Researcher: The target is a bacterial HicB-like antitoxin domain-containing protein.

Target sequence: MKDVNYYDALPWEVQIERDLRKDGSIYYVARHPEFGPVSGPIGTGSTPEEALVELREARRSLIRVLLERGDSIPDPRPVKAAVS

Starting nanobody, numbered sequentially: QVQLQESGGGLVQAGGSLRLSCAASGRTLSIRAIGWFRQAPGKEREFVATIKWFTGRTYYTDSVKGRFTISRDNAKNTVYLQMNSLKPDDTAVYYCAAGVGRPDITTDPSDYQYWGQGTQVTVSS

Modeller: All structures and binding effects here are model predictions, so experiments might show something different.

Researcher: The first variant combines Arg57→Asp in CDR2 and Pro103→Gln in CDR3. Arg57 forms salt bridges with the target's Glu54 and Glu57, while Pro103 rests against its Tyr27, Val29 and Ile42. What happens?

Modeller: It ranks far worse than the start, and cannot be placed reliably on the target. Aspartate would face like charges and glutamine would bring polarity to a hydrophobic patch, so either could be responsible.

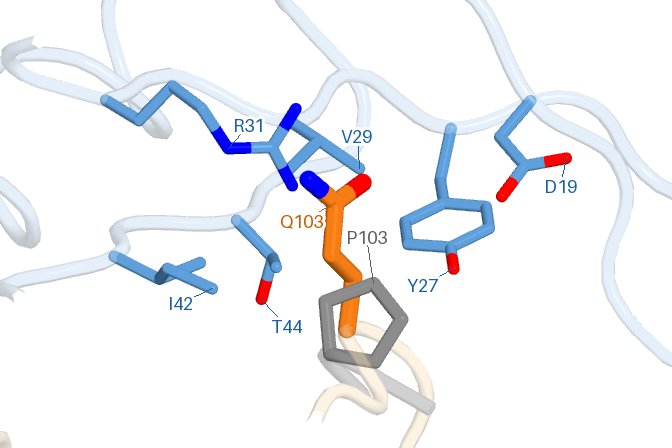
Pro103→Gln overlaid on the earlier pose near target Tyr27, Val29 and Ile42, with the old side chain gray, the new one orange and target residues blue. Each close-up shows one of several predicted models, with close polar atoms joined by dashes; some don't hold up in repeat predictions, and the text doesn't count them.

Researcher: What about Leu29→Glu in CDR1 with Asp104→Pro in CDR3? Leu29 grazes the target's Ser39, Leu62, Leu66 and Arg69, and Asp104 lies against its Tyr27.

Modeller: Predicted binding is greatly reduced. Glu29 finds no lasting partner, and Pro104 only brushes target Thr44. The nanobody repositions, losing hydrogen bonds from its Arg32 and Phe54. Charge near the target's leucines or a stiffened CDR3 might explain this.

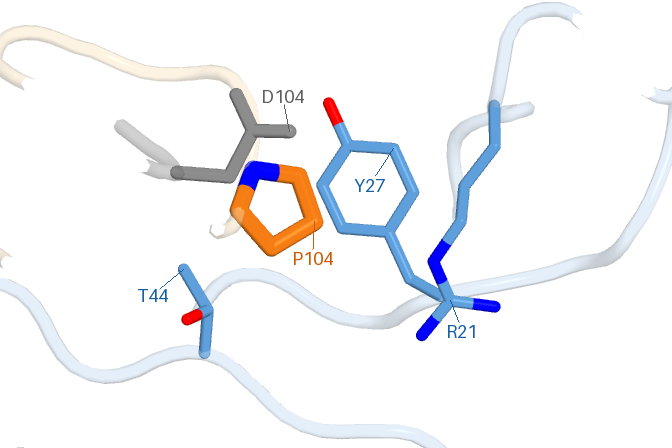
Asp104→Pro beside target Arg21, Tyr27 and Thr44.

Researcher: And Thr55→Ser with Arg102→Thr? In CDR2, Thr55 hydrogen-bonds to Glu54 on a target helix and touches its Glu57 and Ala58. In CDR3, Arg102 bonds to the backbone of target Leu20.

Modeller: This comes out ahead in the prediction and becomes the baseline. Ser55 keeps the Glu54 bond and Ala58 contact. Thr102 makes no consistent contact, but the binder's Asp104 gains a salt bridge with target Arg21. Removing a nearby positive charge may allow that pairing, though this variant cannot separate the edits.

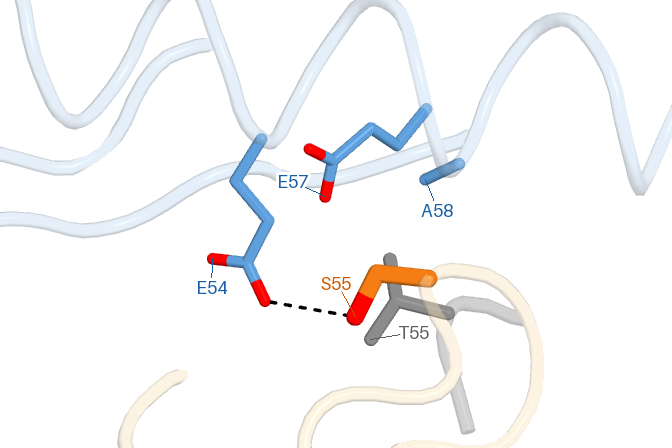
Thr55→Ser beside target Glu54, Glu57 and Ala58.

Researcher: From there, how does Ser55→Arg with Pro103→Tyr fare? Ser55 touches the target's Glu54 and Ala58, and Pro103 its Tyr27, Val29 and Ile42.

Modeller: It is a much poorer predicted binder. Arg55 merely skims target Glu57 despite their opposite charges, and Tyr103 sits loosely by the target's Tyr27, Ile42 and Thr44. Either may be too bulky for its site.

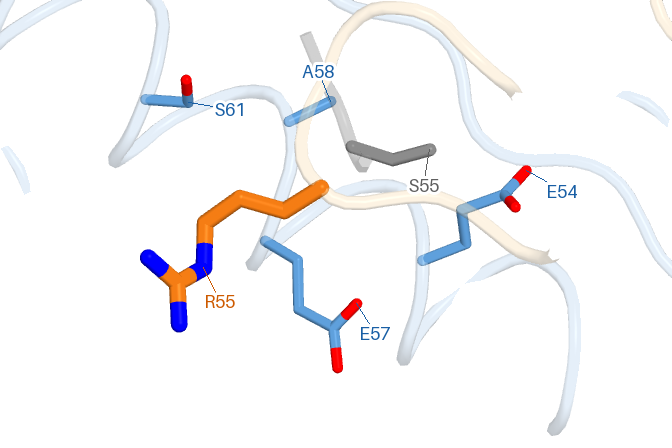
Ser55→Arg near target Glu54, Glu57, Ala58 and Ser61.

Researcher: Take Lys52→Met alone. This CDR2 lysine hydrogen-bonds to the target's Thr44 and forms a salt bridge with its Glu54.

Modeller: Predicted affinity increases, so Met52 joins the baseline. It hardly contacts Glu54, and the binder's Ser55 also loses its bond to that glutamate. The contacts don't explain the gain, although methionine may be cheaper to shield from water than charged lysine.

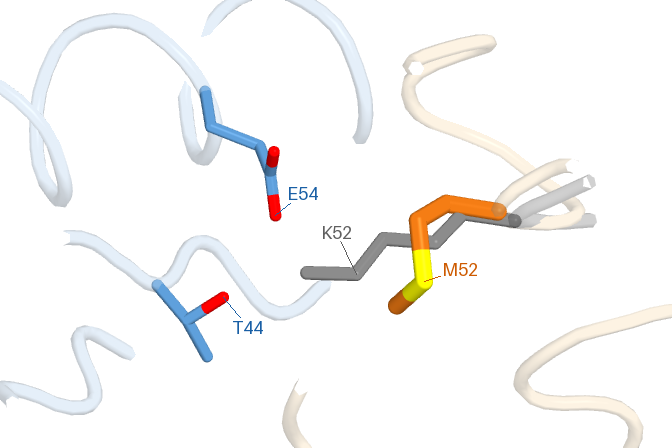
Lys52→Met beside target Thr44 and Glu54.

Researcher: What if Ser55→Thr now restores the original residue? The serine sits against the target's Glu54 and Ala58.

Modeller: That ranks far worse. Thr55 bonds to Glu54, but hydrogen bonds disappear between framework Arg72 and target Ser61, and between CDR3 Ser110 and target Lys22. The extra methyl may disturb how the nanobody seats, so serine is favored, at least alongside Met52.

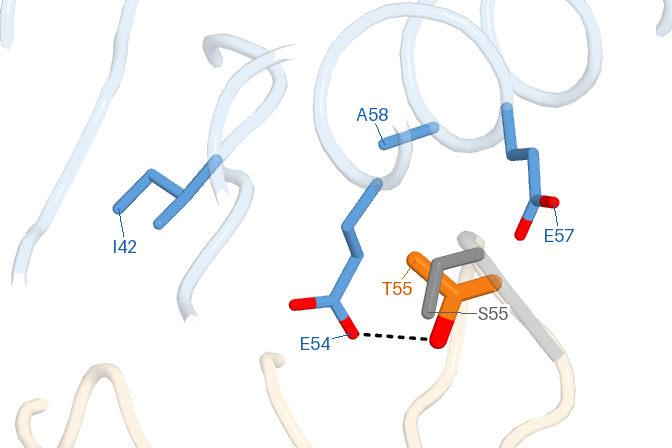
Ser55→Thr among target Ile42, Glu54, Glu57 and Ala58.

Researcher: How about Leu29→Pro? In the baseline, the leucine leans on the target's Arg69.

Modeller: Predicted affinity decreases sharply. Pro29 only grazes target Ser39. Framework Asn77 gains a bond to target Arg69, but Asn74 leaves target Val65. Proline probably lacks leucine's reach and may distort CDR1.

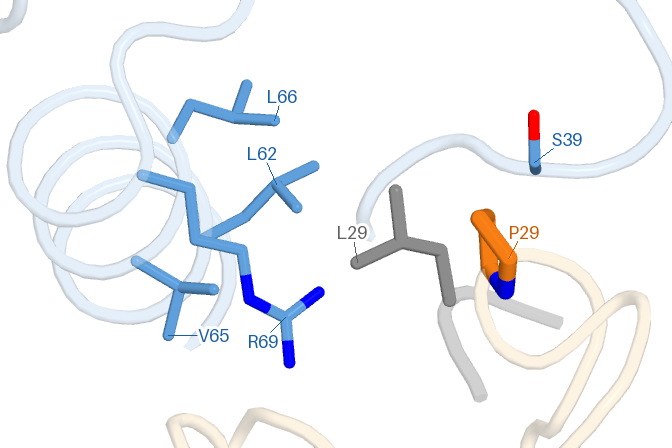
Leu29→Pro near target Ser39, Leu62, Val65, Leu66 and Arg69.

Researcher: Consider Pro103→Tyr with Asp104→Ser. Pro103 contacts the target's Tyr27 and Val29. Asp104 pairs with its Arg21, bonds to its Thr44 and touches Tyr27.

Modeller: The variant falls far behind in the prediction. Tyr103 lies against the target's Val29 and Ile42, while Ser104 keeps only a faint Tyr27 contact. Losing the aspartate's polar links is a plausible cost, but the tyrosine could contribute too.

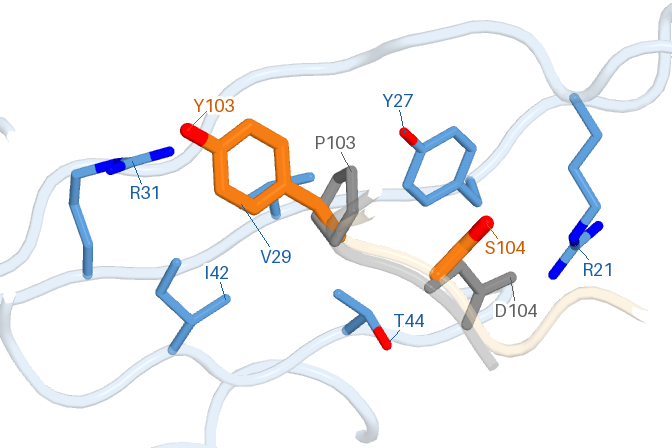
Pro103→Tyr and Asp104→Ser near target Arg21, Tyr27, Val29 and Thr44.

Researcher: What does Ser55→His do where serine meets the target's Glu54 and Ala58?

Modeller: It makes a far poorer predicted binder. His55 bonds to Glu54 and reaches target Glu57, yet framework Arg72 and Asn74 lose the target's Ser61 and Val65. As with threonine, a larger residue seems to gain locally while unsettling contacts elsewhere.

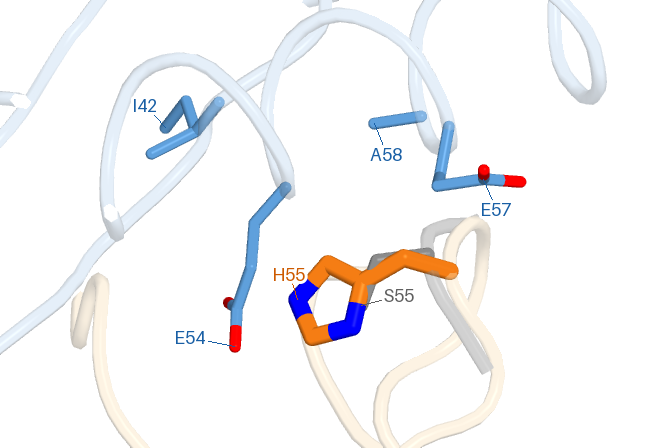
Ser55→His among target Ile42, Glu54, Glu57 and Ala58.

Researcher: And Arg32→His with Ser55→Thr? Arg32, in CDR1, touches the target's Ile42 near its like-charged Arg31. Ser55 touches its Glu54 and Ala58.

Modeller: Predicted binding is much reduced. Both replacements keep those packing partners, but the binder's Leu29 leaves target Arg69 and its Asp104 loses the bond to target Thr44. Thr55 is already costly alone, so histidine's share is unclear.

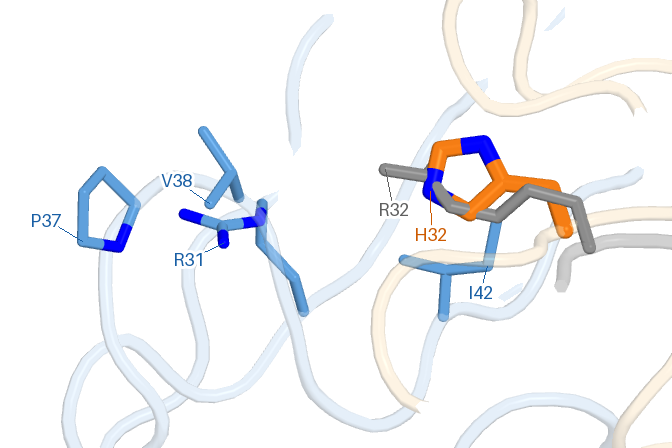
Arg32→His near target Arg31, Pro37, Val38 and Ile42.

Researcher: How does Leu29→His do, replacing the leucine against target Arg69?

Modeller: It also ranks far worse. His29 only brushes target Ser39, and framework Arg72 loses its bond to target Ser61. A polar ring probably suits the hydrophobic stem of Arg69 and the nearby target leucines less well.

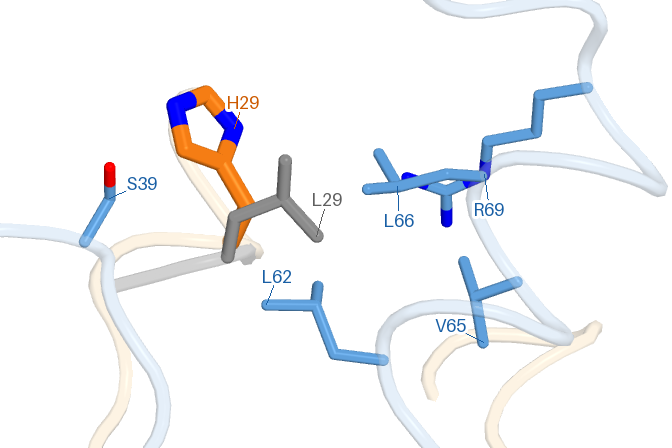
Leu29→His near target Ser39, Leu62, Val65, Leu66 and Arg69.

Researcher: Take Phe54→Ala with Asp111→Ala. CDR2's Phe54 nestles against the target's Ala58, Ser61 and Leu62, its backbone bonding to Ser61. CDR3's Asp111 forms a salt bridge with target Lys22.

Modeller: Predicted affinity decreases steeply, and no dependable binding arrangement emerges. Alanine can supply neither the ring's hydrophobic surface nor the aspartate's charge, and either loss could matter.

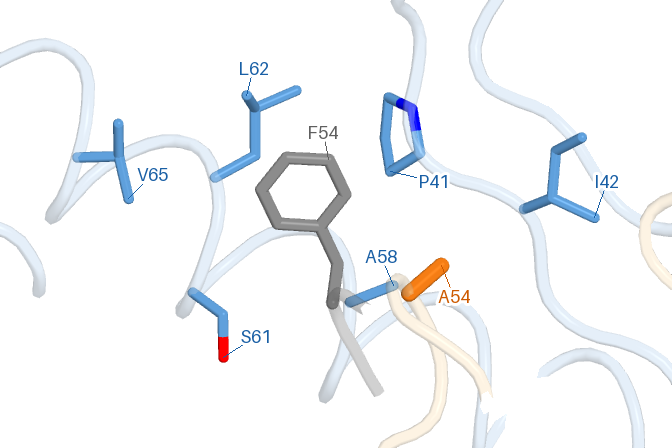
Phe54→Ala overlaid on the earlier pose near target Ala58, Ser61, Leu62 and Val65.

Researcher: What about Arg32→Asn alone, where arginine lies against the target's Ile42 and near its Arg31?

Modeller: Predicted binding is essentially unchanged, and the baseline keeps arginine. Asn32 scarcely touches Ile42. Relief from charge repulsion may offset the lost packing.

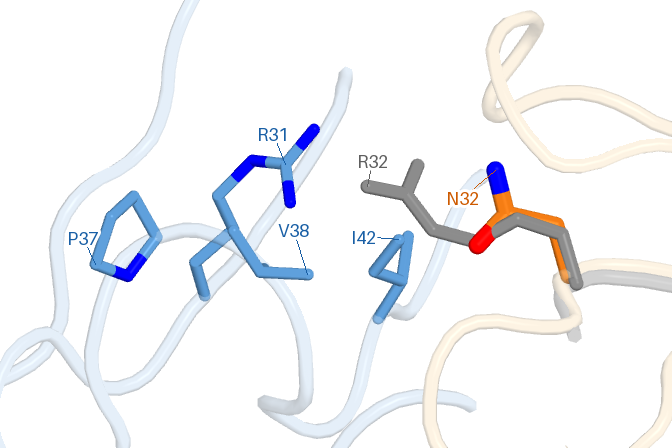
Arg32→Asn near target Arg31, Pro37, Val38 and Ile42.

Researcher: And Leu29→Thr with Ser30→Ala in CDR1? Leu29 rests on the target's Arg69, while Ser30 lightly touches its Val38 and Ser39.

Modeller: This comes out behind in the prediction. Thr29 only skims the target's Ser39, Leu62 and Arg69, and Ala30 just brushes Ser39. Shortening the leucine is the likelier cause, given the other edits there, but it isn't isolated.

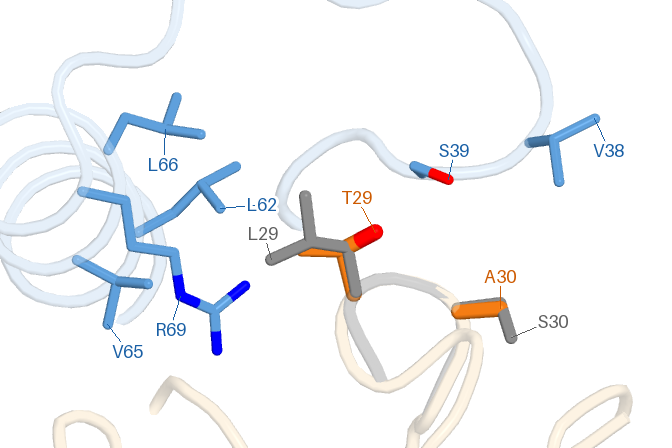
Leu29→Thr and Ser30→Ala near target Val38, Ser39, Leu62 and Arg69.

Researcher: How about Ser55→Gln with Asp111→Trp? Ser55 contacts the target's Glu54 and Ala58, and Asp111 pairs with its Lys22.

Modeller: The variant ranks far worse. Gln55 forms hydrogen bonds with the target's Ile42 backbone and Glu54, but Trp111 hardly meets Lys22. The binder's Arg57, Arg72 and Pro103 lose the target's Thr44, Ser61 and Tyr27, respectively. Crowding at position 55 and the missing salt bridge may outweigh the new contacts.

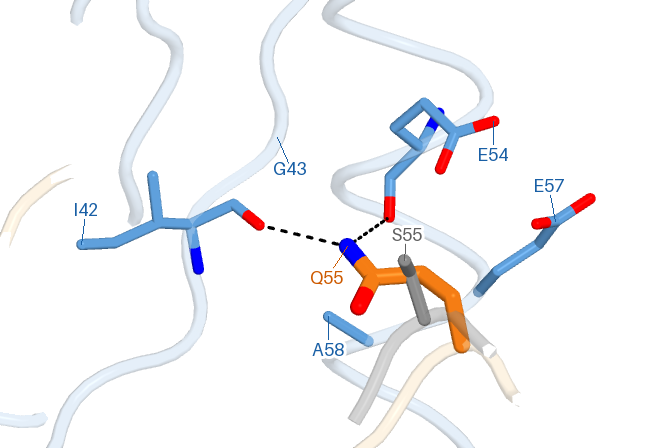
Ser55→Gln near target Ile42, Glu54, Glu57 and Ala58.

Researcher: What happens with Arg32→Phe, at the spot beside the target's Ile42 and Arg31?

Modeller: It is a poorer predicted binder. Phe32 keeps the Ile42 contact without the charge repulsion, but the binder's Leu29 comes off target Arg69, which bonds to framework Asn77 instead. Since asparagine is tolerated, the rigid ring may be displacing CDR1.

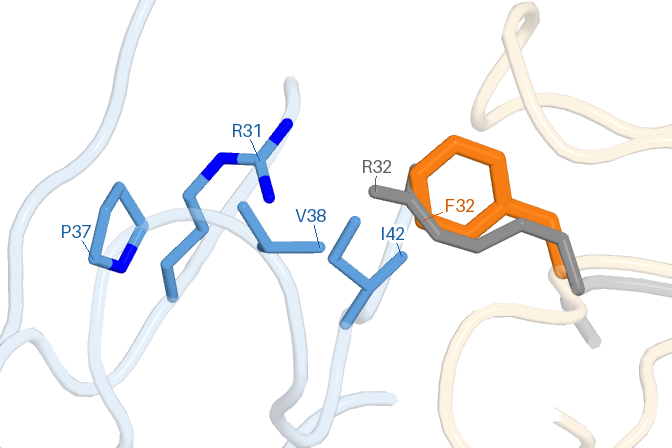
Arg32→Phe near target Arg31, Pro37, Val38 and Ile42.

Researcher: And Leu29→Asp with Arg32→Trp, replacing residues that touch the target's Arg69 and Ile42, respectively?

Modeller: Predicted binding is heavily reduced. Asp29 only grazes target Ser39, forming no salt bridge with Arg69, and Trp32 has no stable partner. The nanobody moves, and its Arg72 loses target Ser61. Both the lost leucine and the bulky ring could contribute.

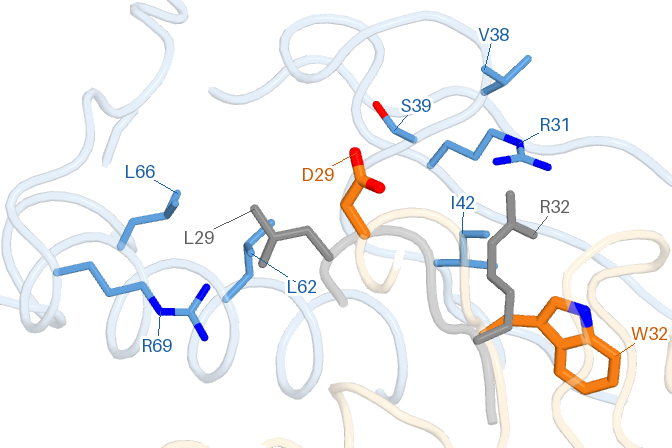
Leu29→Asp and Arg32→Trp near target Arg31, Ser39, Ile42 and Arg69.

Researcher: What about Ser30→Arg? The serine makes only slight contact with the target's Val38 and Ser39.

Modeller: It ranks about the same, so the baseline stands. Arg30 settles against Val38 without a clear benefit, suggesting that this position has room but contributes little.

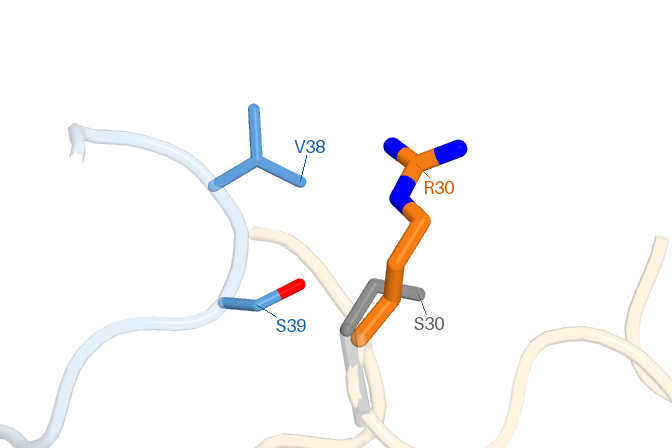
Ser30→Arg beside target Val38 and Ser39.

Researcher: Which design is best overall?

Modeller: The one carrying Lys52→Met, Thr55→Ser and Arg102→Thr. It ranks far better than the start, and its interface is predicted with confidence.

Final sequence: QVQLQESGGGLVQAGGSLRLSCAASGRTLSIRAIGWFRQAPGKEREFVATIMWFSGRTYYTDSVKGRFTISRDNAKNTVYLQMNSLKPDDTAVYYCAAGVGTPDITTDPSDYQYWGQGTQVTVSS

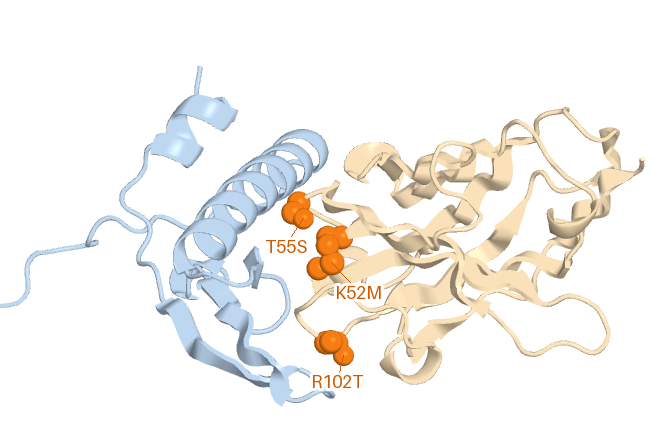
The whole final complex, with the target pale blue, the binder pale orange and side chains that differ from the start as orange spheres.

Researcher: So what does this target want from a binder?

Modeller: Along its helix, the predictions favor hydrophobic leucine at binder position 29, small serine at 55, and methionine over lysine at 52. The best design also sets Phe54 against the target's Ala58 and Leu62, pairs Arg57 with its Glu54, and uses framework Arg72 and Asn74 to reach its Ser61 and Val65.

In CDR3, compact Pro103 covers the target's Tyr27 and Val29, while acidic Asp104, Asp108 and Asp111 meet its Arg21 and Lys22, with Ser110 also bonding to Lys22. The case for Phe54, Arg57, Thr102 and these CDR3 residues is less direct, since none is changed alone.

Binder position 30 tolerates arginine and 32 tolerates asparagine. The predictions argue against enlarging 55, putting proline or polar residues at 29, placing a bulky ring at 32, or adding a local hydrogen bond at the expense of the wider fit.